Reading a nanobody interface, mutation by mutation

A methionine on one of the target's helices sits amid several leucines, forming a greasy patch with an arginine, glutamines and a serine around its edge. The patch belongs to a helix-turn-helix transcriptional regulator from Actinocrinis, possibly one domain of the full protein, and the binder is a nanobody of 114 residues. Every structure and every effect on binding described here comes from a computer model's assessment of the interface, with nothing measured.

Target sequence: MSSSADDSGSREGAAAHRLGAALRLRRLEMGLSQRQLARLIGLSAHSNLGDYERGQRIPPGDIVVACEQLLSVEPDYLQALRREALSERARRLCSIYDTAARPAIRRSPD

Starting nanobody: QVQLVESGGGLVQAGGSLRLSCAASGSLSSNYTMGWYRQAPGKQRELVAAIFNNGLLVYADSVKGRFTLSRDNAKNTVYLQMNSLKPEDTAVYYCNVNQYGSYWGQGTQVTVSS

Residues are numbered sequentially along each chain, without an antibody numbering scheme. In the starting model, the target's Met30 is surrounded by the nanobody's Thr33 in CDR1, Tyr37 in the framework, Phe52 in CDR2 and Asn98 in CDR3. Phe52 also reaches the target's Leu32, Leu40 and Leu70. Each design is made from the best one so far, called the baseline, and compared with it.

The first design has leucine in place of Phe52, methionine in place of Leu57 and histidine in place of Asn98. It is predicted to bind worse, so the baseline stands. In the baseline, Phe52 spans the greasy patch, the backbone of Leu57 hydrogen-bonds to the target's Arg39, and Asn98 hydrogen-bonds to the target's Arg26 and Ser72. The variant cannot be placed reliably, so its contacts are unknown. A smaller leucine might underfill the patch and a histidine ring might fit poorly beside Arg26, but the mutations cannot be judged separately.

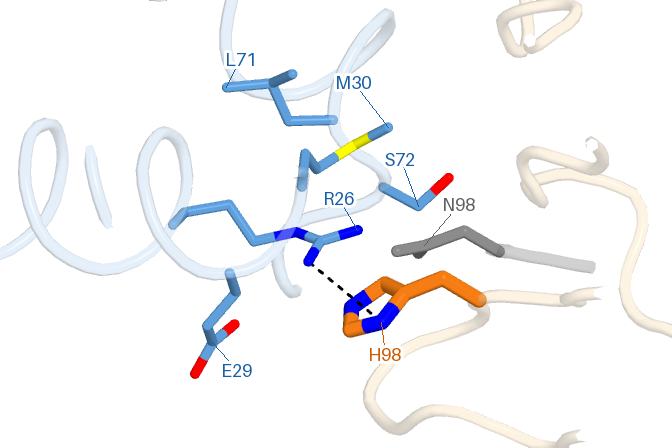
Histidine in place of Asn98 near the target's Arg26, Met30 and Ser72, with the old side chain gray, the new one orange and target residues blue. These views use one predicted model apiece and draw its polar contacts as dashes; only those that persist from model to model count as bonds in the text.

With serine in place of Asn98 and lysine in place of Tyr100, predicted binding is greatly reduced. Neither mutation is kept, and again the model finds no dependable arrangement. The original Tyr100 lies against the target's Glu74 and Pro75 and pairs backbone to backbone with its Ser72. Lysine gives up the flat ring, while serine may be too short to reach Arg26 as asparagine does.

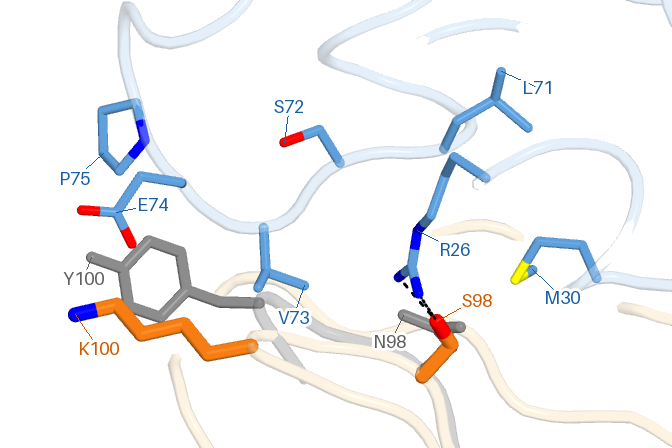
Serine in place of Asn98 and lysine in place of Tyr100, with the target's Arg26, Met30, Ser72, Glu74 and Pro75.

The next design combines glycine in place of Leu56, aspartate in place of Gln99 and threonine in place of Ser102. The modelled interface improves, and this becomes the baseline. Leu56 rested on the target's Leu40, which glycine only grazes, and the nanobody's Leu57 loses its backbone bond to the target's Arg39. In exchange, the nanobody's Asn54 settles against the target's Leu70, and Thr102 forms a hydrogen bond to the target's Arg26 that serine did not. Position 99 remains marginal. Glycine's flexibility may let CDR2 sit differently, though the credit belongs to the mutations as a group.

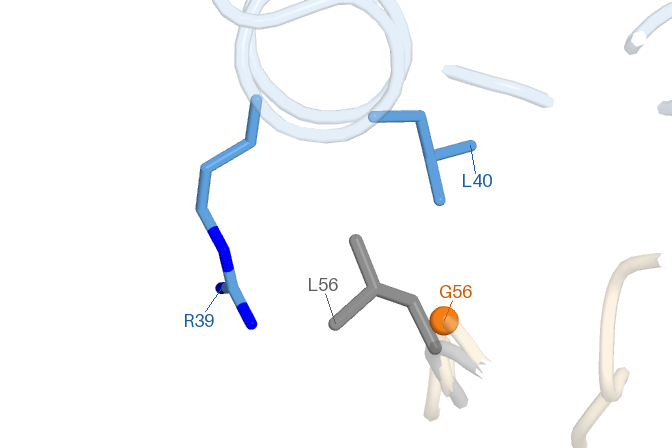
Glycine in place of Leu56, beside the target's Arg39 and Leu40.

Threonine in place of Tyr59, a single mutation in CDR2, is predicted to boost binding and is carried forward. Both side chains merely brush the target's Gln36. Over in CDR3, Asn98 loses its backbone bond to the target's Ser72, and Tyr100 comes off the target's Pro75. The gain can be assigned to this mutation, but the contacts do not explain it.

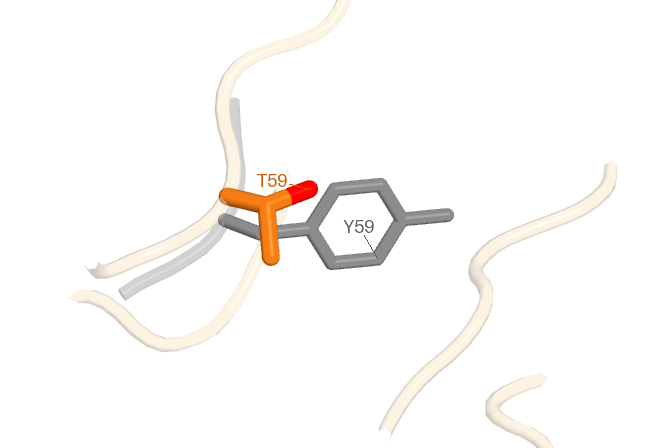
Threonine in place of Tyr59, with no target residue near enough to be drawn.

Phenylalanine in place of Ser29 comes together with glutamine in place of Asp99, which restores the original residue there. Predicted binding is improved, and both pass into the baseline. Position 29 has no lasting contact before or after, and Gln99 only skims the target's Ser72. The clearer changes lie elsewhere: the nanobody's Asn53 now packs against the target's Leu70 and hydrogen-bonds to its backbone, and Tyr100 returns to the target's Pro75. The pair may act indirectly, by influencing how the loops sit.

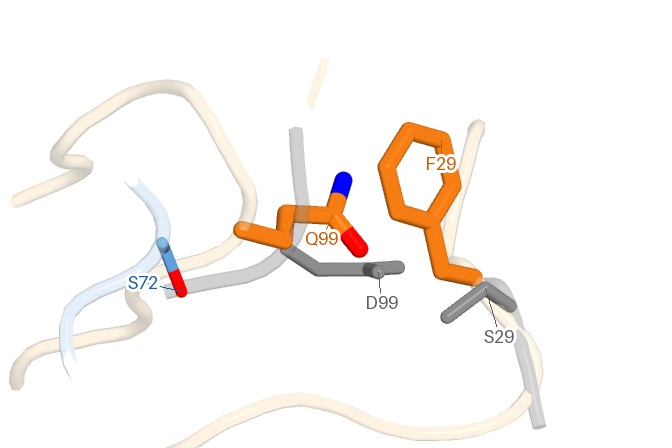
Glutamine in place of Asp99 and phenylalanine in place of Ser29, shown with the target's Ser72.

Tyrosine in place of Asn53 makes the modelled interface deteriorate sharply, and it is discarded. In the baseline, this CDR2 asparagine hydrogen-bonds to the backbone of the target's Gln69 and Leu70, and also to its Ser72, where a helix gives way to a loop. Tyrosine packs against Gln69 and Leu70 and makes a bond to Gln69, but the backbone bonds and the Ser72 bond disappear. Its neighbour Asn54 also loses its bond to the backbone of the target's Leu40 and its contact with Leu70. Helix ends commonly expose carbonyl groups that a small amide can satisfy, and a ring seems a poor substitute.

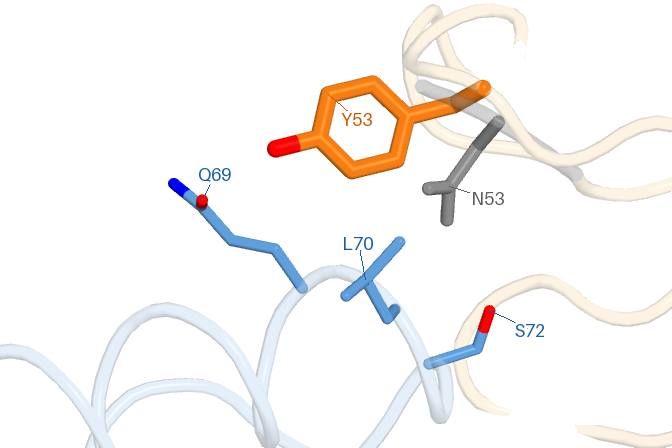
Tyrosine in place of Asn53, with the target's Gln69, Leu70 and Ser72.

A design with valine in place of Phe52 and aspartate in place of Gly56 is predicted to bind far worse and is set aside. It yields no trustworthy complex. Valine is probably too small to span the target's Met30, Leu32, Leu40 and Leu70 as phenylalanine does, and aspartate brings a charge close to Leu40. Either could be responsible.

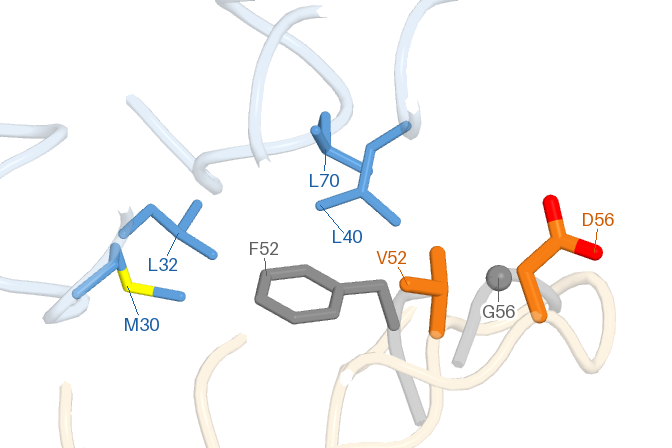
Valine in place of Phe52 and aspartate in place of Gly56, overlaid on the baseline's pose with the target's Met30, Leu32, Leu40 and Leu70.

Glutamine in place of Asn53 is predicted to diminish binding greatly, so asparagine stays. Glutamine offers the same amide on a side chain one carbon longer. It keeps the bond to the backbone of the target's Gln69 but loses Leu70 and Ser72. Having the same chemistry is apparently insufficient when the amide is held at a different distance.

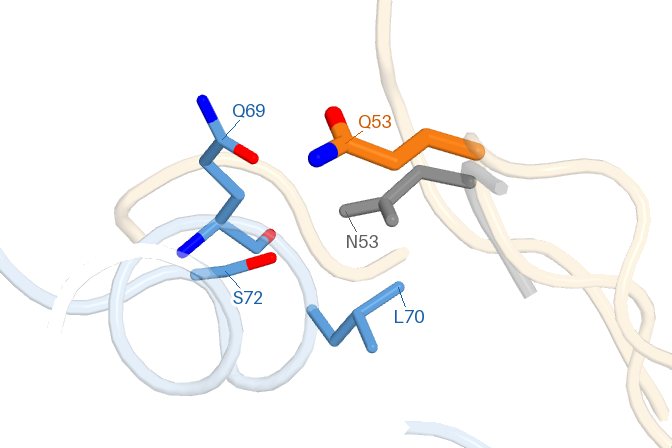
Glutamine in place of Asn53, with the target's Gln69, Leu70 and Ser72.

Aspartate in place of Asn53, serine in place of Leu57 and aspartate in place of Thr102 together leave predicted binding much reduced. The baseline is retained, and the variant's position on the target is too uncertain to read. Aspartate matches asparagine in size but normally cannot donate a hydrogen bond to a backbone carbonyl. Since the nanobody's Leu57 and Thr102 have only glancing contacts in this baseline, position 53 is the natural suspect, although it is not tested alone here.

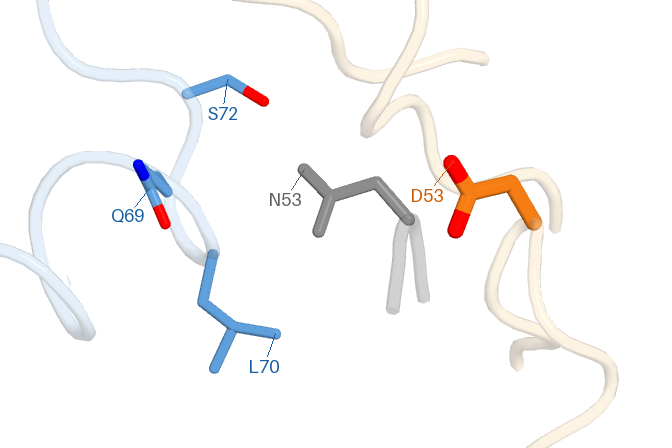
Aspartate in place of Asn53, overlaid on the baseline's pose with the target's Gln69, Leu70 and Ser72.

With glycine in place of Asn54, lysine in place of Gly56 and tyrosine in place of Thr59, the modelled interface deteriorates badly, and none is adopted. None of the new residues holds a contact. Asn54's bond to the backbone of the target's Leu40 and its packing against Leu70 are gone, as is the bond from the nanobody's Asn53 to the Leu70 backbone. Tyr100 regains its backbone pairing with the target's Ser72, which evidently does not compensate. The design also undoes the earlier gain at position 59, so the loss cannot be pinned on Asn54.

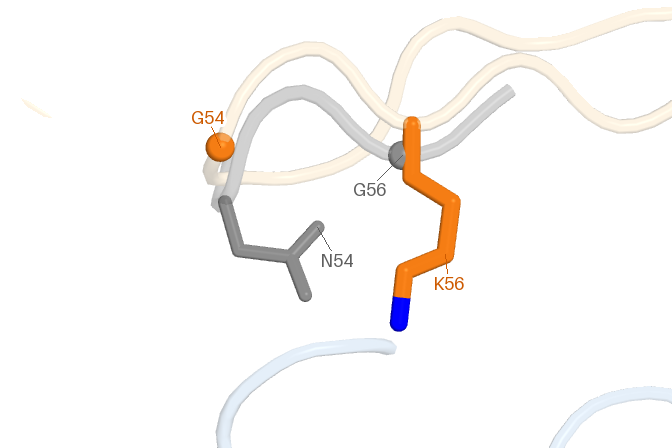
Glycine in place of Asn54 and lysine in place of Gly56, with the baseline overlaid on the new pose and no target residue close enough to draw.

Tryptophan in place of Asn53 is predicted to bind much worse and is dropped. The large ring lies against the target's Gln69 without any of asparagine's hydrogen bonds, and the nanobody's Asn54 slips off the target's Leu70. As with tyrosine and glutamine, a longer side chain seems unable to reproduce the close polar fit.

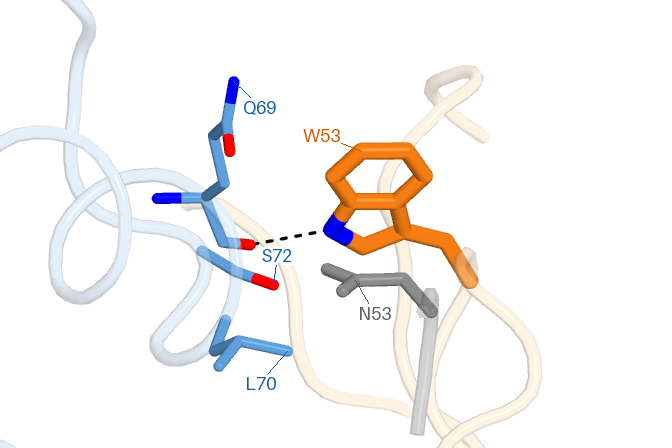
Tryptophan in place of Asn53, with the target's Gln69, Leu70 and Ser72.

Another design carries aspartate in place of Asn54, aspartate in place of Val58 and proline in place of Thr59. Predicted binding falls steeply, leaving the baseline as it is, and no credible pose emerges. The nanobody's Val58 normally nestles against the target's Leu32, Gln36 and Leu40, a largely greasy spot where burying a charge should be costly. Aspartate at 54 could also forfeit the bond to the Leu40 backbone, and proline could distort the nanobody's strand.

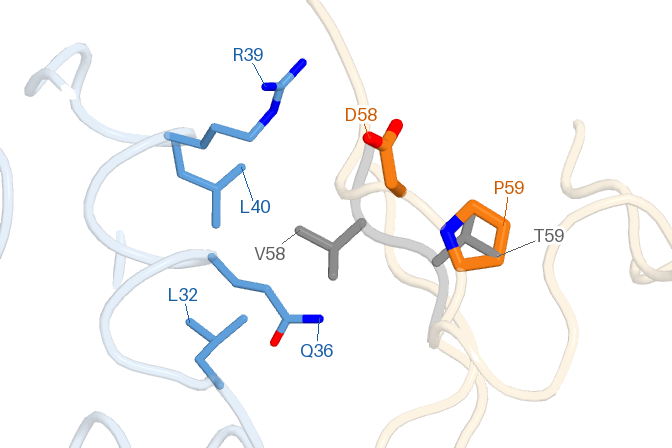
Aspartate in place of Val58 and proline in place of Thr59, overlaid on the baseline's pose with the target's Leu32, Gln36 and Leu40.

For glutamine in place of Tyr100, predicted binding is essentially unchanged, and the baseline keeps tyrosine. The ring lies along the target's Ser72, Val73 and Pro75, whereas glutamine packs against Pro75 alone. That extra contact appears to be worth little, which suggests that this position does not require an aromatic residue.

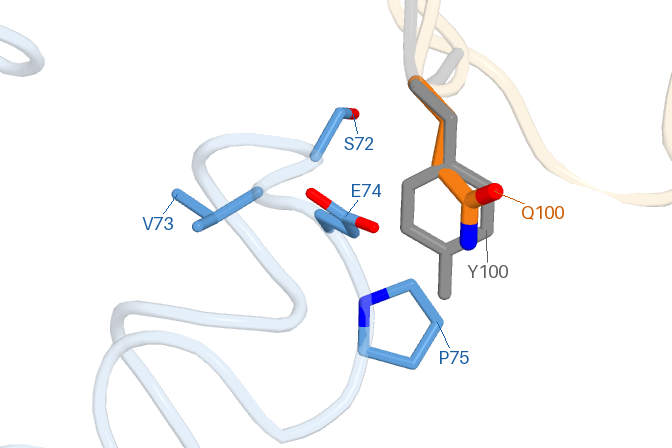
Glutamine in place of Tyr100, with the target's Ser72, Val73, Glu74 and Pro75.

Isoleucine in place of Thr59, methionine in place of Tyr100 and lysine in place of Thr102 are jointly predicted to diminish binding severely, and are not kept. All end up without a stable contact, and the nanobody's Asn53 loses its packing and backbone bond with the target's Leu70. Given that glutamine is tolerated at 100, losing the ring is unlikely to be the whole explanation. Lysine at 102 might be repelled by the target's nearby Arg26, but that remains an inference.

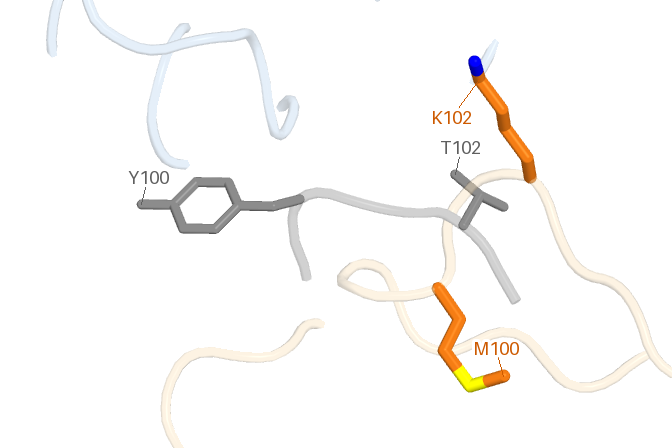
Methionine in place of Tyr100 and lysine in place of Thr102, with the baseline overlaid on the new pose and no target residue close enough to draw.

With isoleucine in place of Gly55, tyrosine in place of Thr59 and serine in place of Thr102, the nanobody is predicted to bind far worse, so the baseline holds. The binder shifts on the target. Ile55 finds the target's Ile41, while the nanobody's Asn31 and Val58 pick up the target's Gln69 and Arg39, respectively. Tyr59 and Ser102 make only faint contact. Meanwhile Phe52 leaves the target's Met30 and Leu32, and the framework's Leu47 leaves the target's Gly31. New contacts at the rim seem a poor trade for those at the centre.

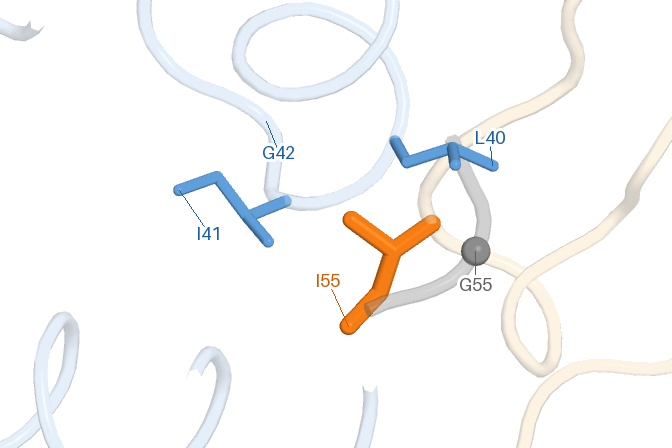
Isoleucine in place of Gly55 near the target's Leu40, Ile41 and Gly42, with the baseline overlaid on the new pose.

Methionine in place of Asn98 causes a large drop in predicted binding and is rejected. In the baseline, Asn98 hydrogen-bonds to the target's Arg26, packs against its Met30 and again has a backbone bond to its Ser72. Methionine preserves only the packing, and the nanobody's Asn53 also loses its hold on the target's Leu70. This position probably needs a polar group that can reach Arg26, a reading consistent with the serine and histidine designs, although those carry other mutations too.

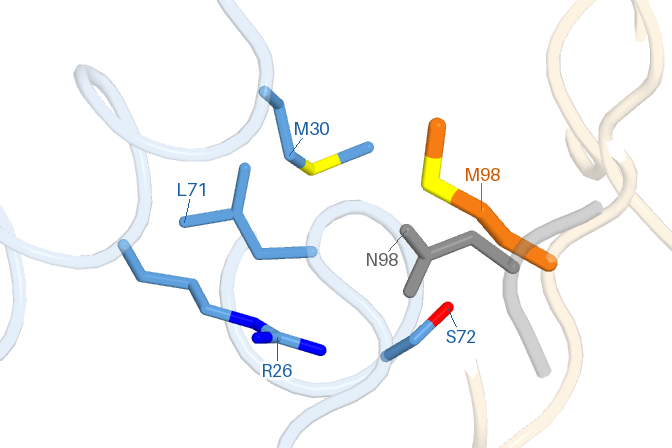
Methionine in place of Asn98, with the target's Arg26, Met30, Leu71 and Ser72.

The best design overall is the baseline established by the mutations at positions 29 and 99. Relative to the start, it has phenylalanine in place of Ser29, glycine in place of Leu56, threonine in place of Tyr59 and threonine in place of Ser102. It is predicted to bind far better than the starting nanobody, and its interface is modelled with confidence.

Final nanobody: QVQLVESGGGLVQAGGSLRLSCAASGSLFSNYTMGWYRQAPGKQRELVAAIFNNGGLVTADSVKGRFTLSRDNAKNTVYLQMNSLKPEDTAVYYCNVNQYGTYWGQGTQVTVSS

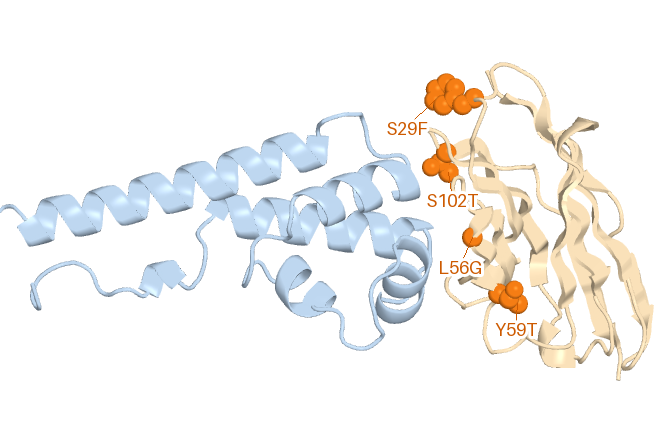
The whole final complex, with the target pale blue, the binder pale orange and side chains that differ from the start as orange spheres.

The predictions favor a binder that covers the target's greasy patch and meets its edges with short polar side chains. The nanobody's Phe52 spans the target's Met30, Leu32, Leu40 and Leu70, supported by Val58 and the framework's Tyr37 and Leu47. A large aromatic at 52 and a nonpolar residue at 58 look preferable, though neither position is mutated alone. The firmest evidence is for asparagine at 53, bonding to the target's Gln69, Leu70 and Ser72, and asparagine at 98, bonding to its Arg26. Asn54, which reaches the backbone of the target's Leu40, also looks worth keeping.

At the periphery, the predictions prefer threonine to tyrosine at 59 and accept either tyrosine or glutamine at 100. They argue against longer side chains at 53 and methionine at 98, and more tentatively against new charges beside the leucines or rim contacts that pull Phe52 off the patch. The retained mutations themselves touch the target only lightly, if at all, so the modelled gains appear to come from better seating of the residues that carry the interface.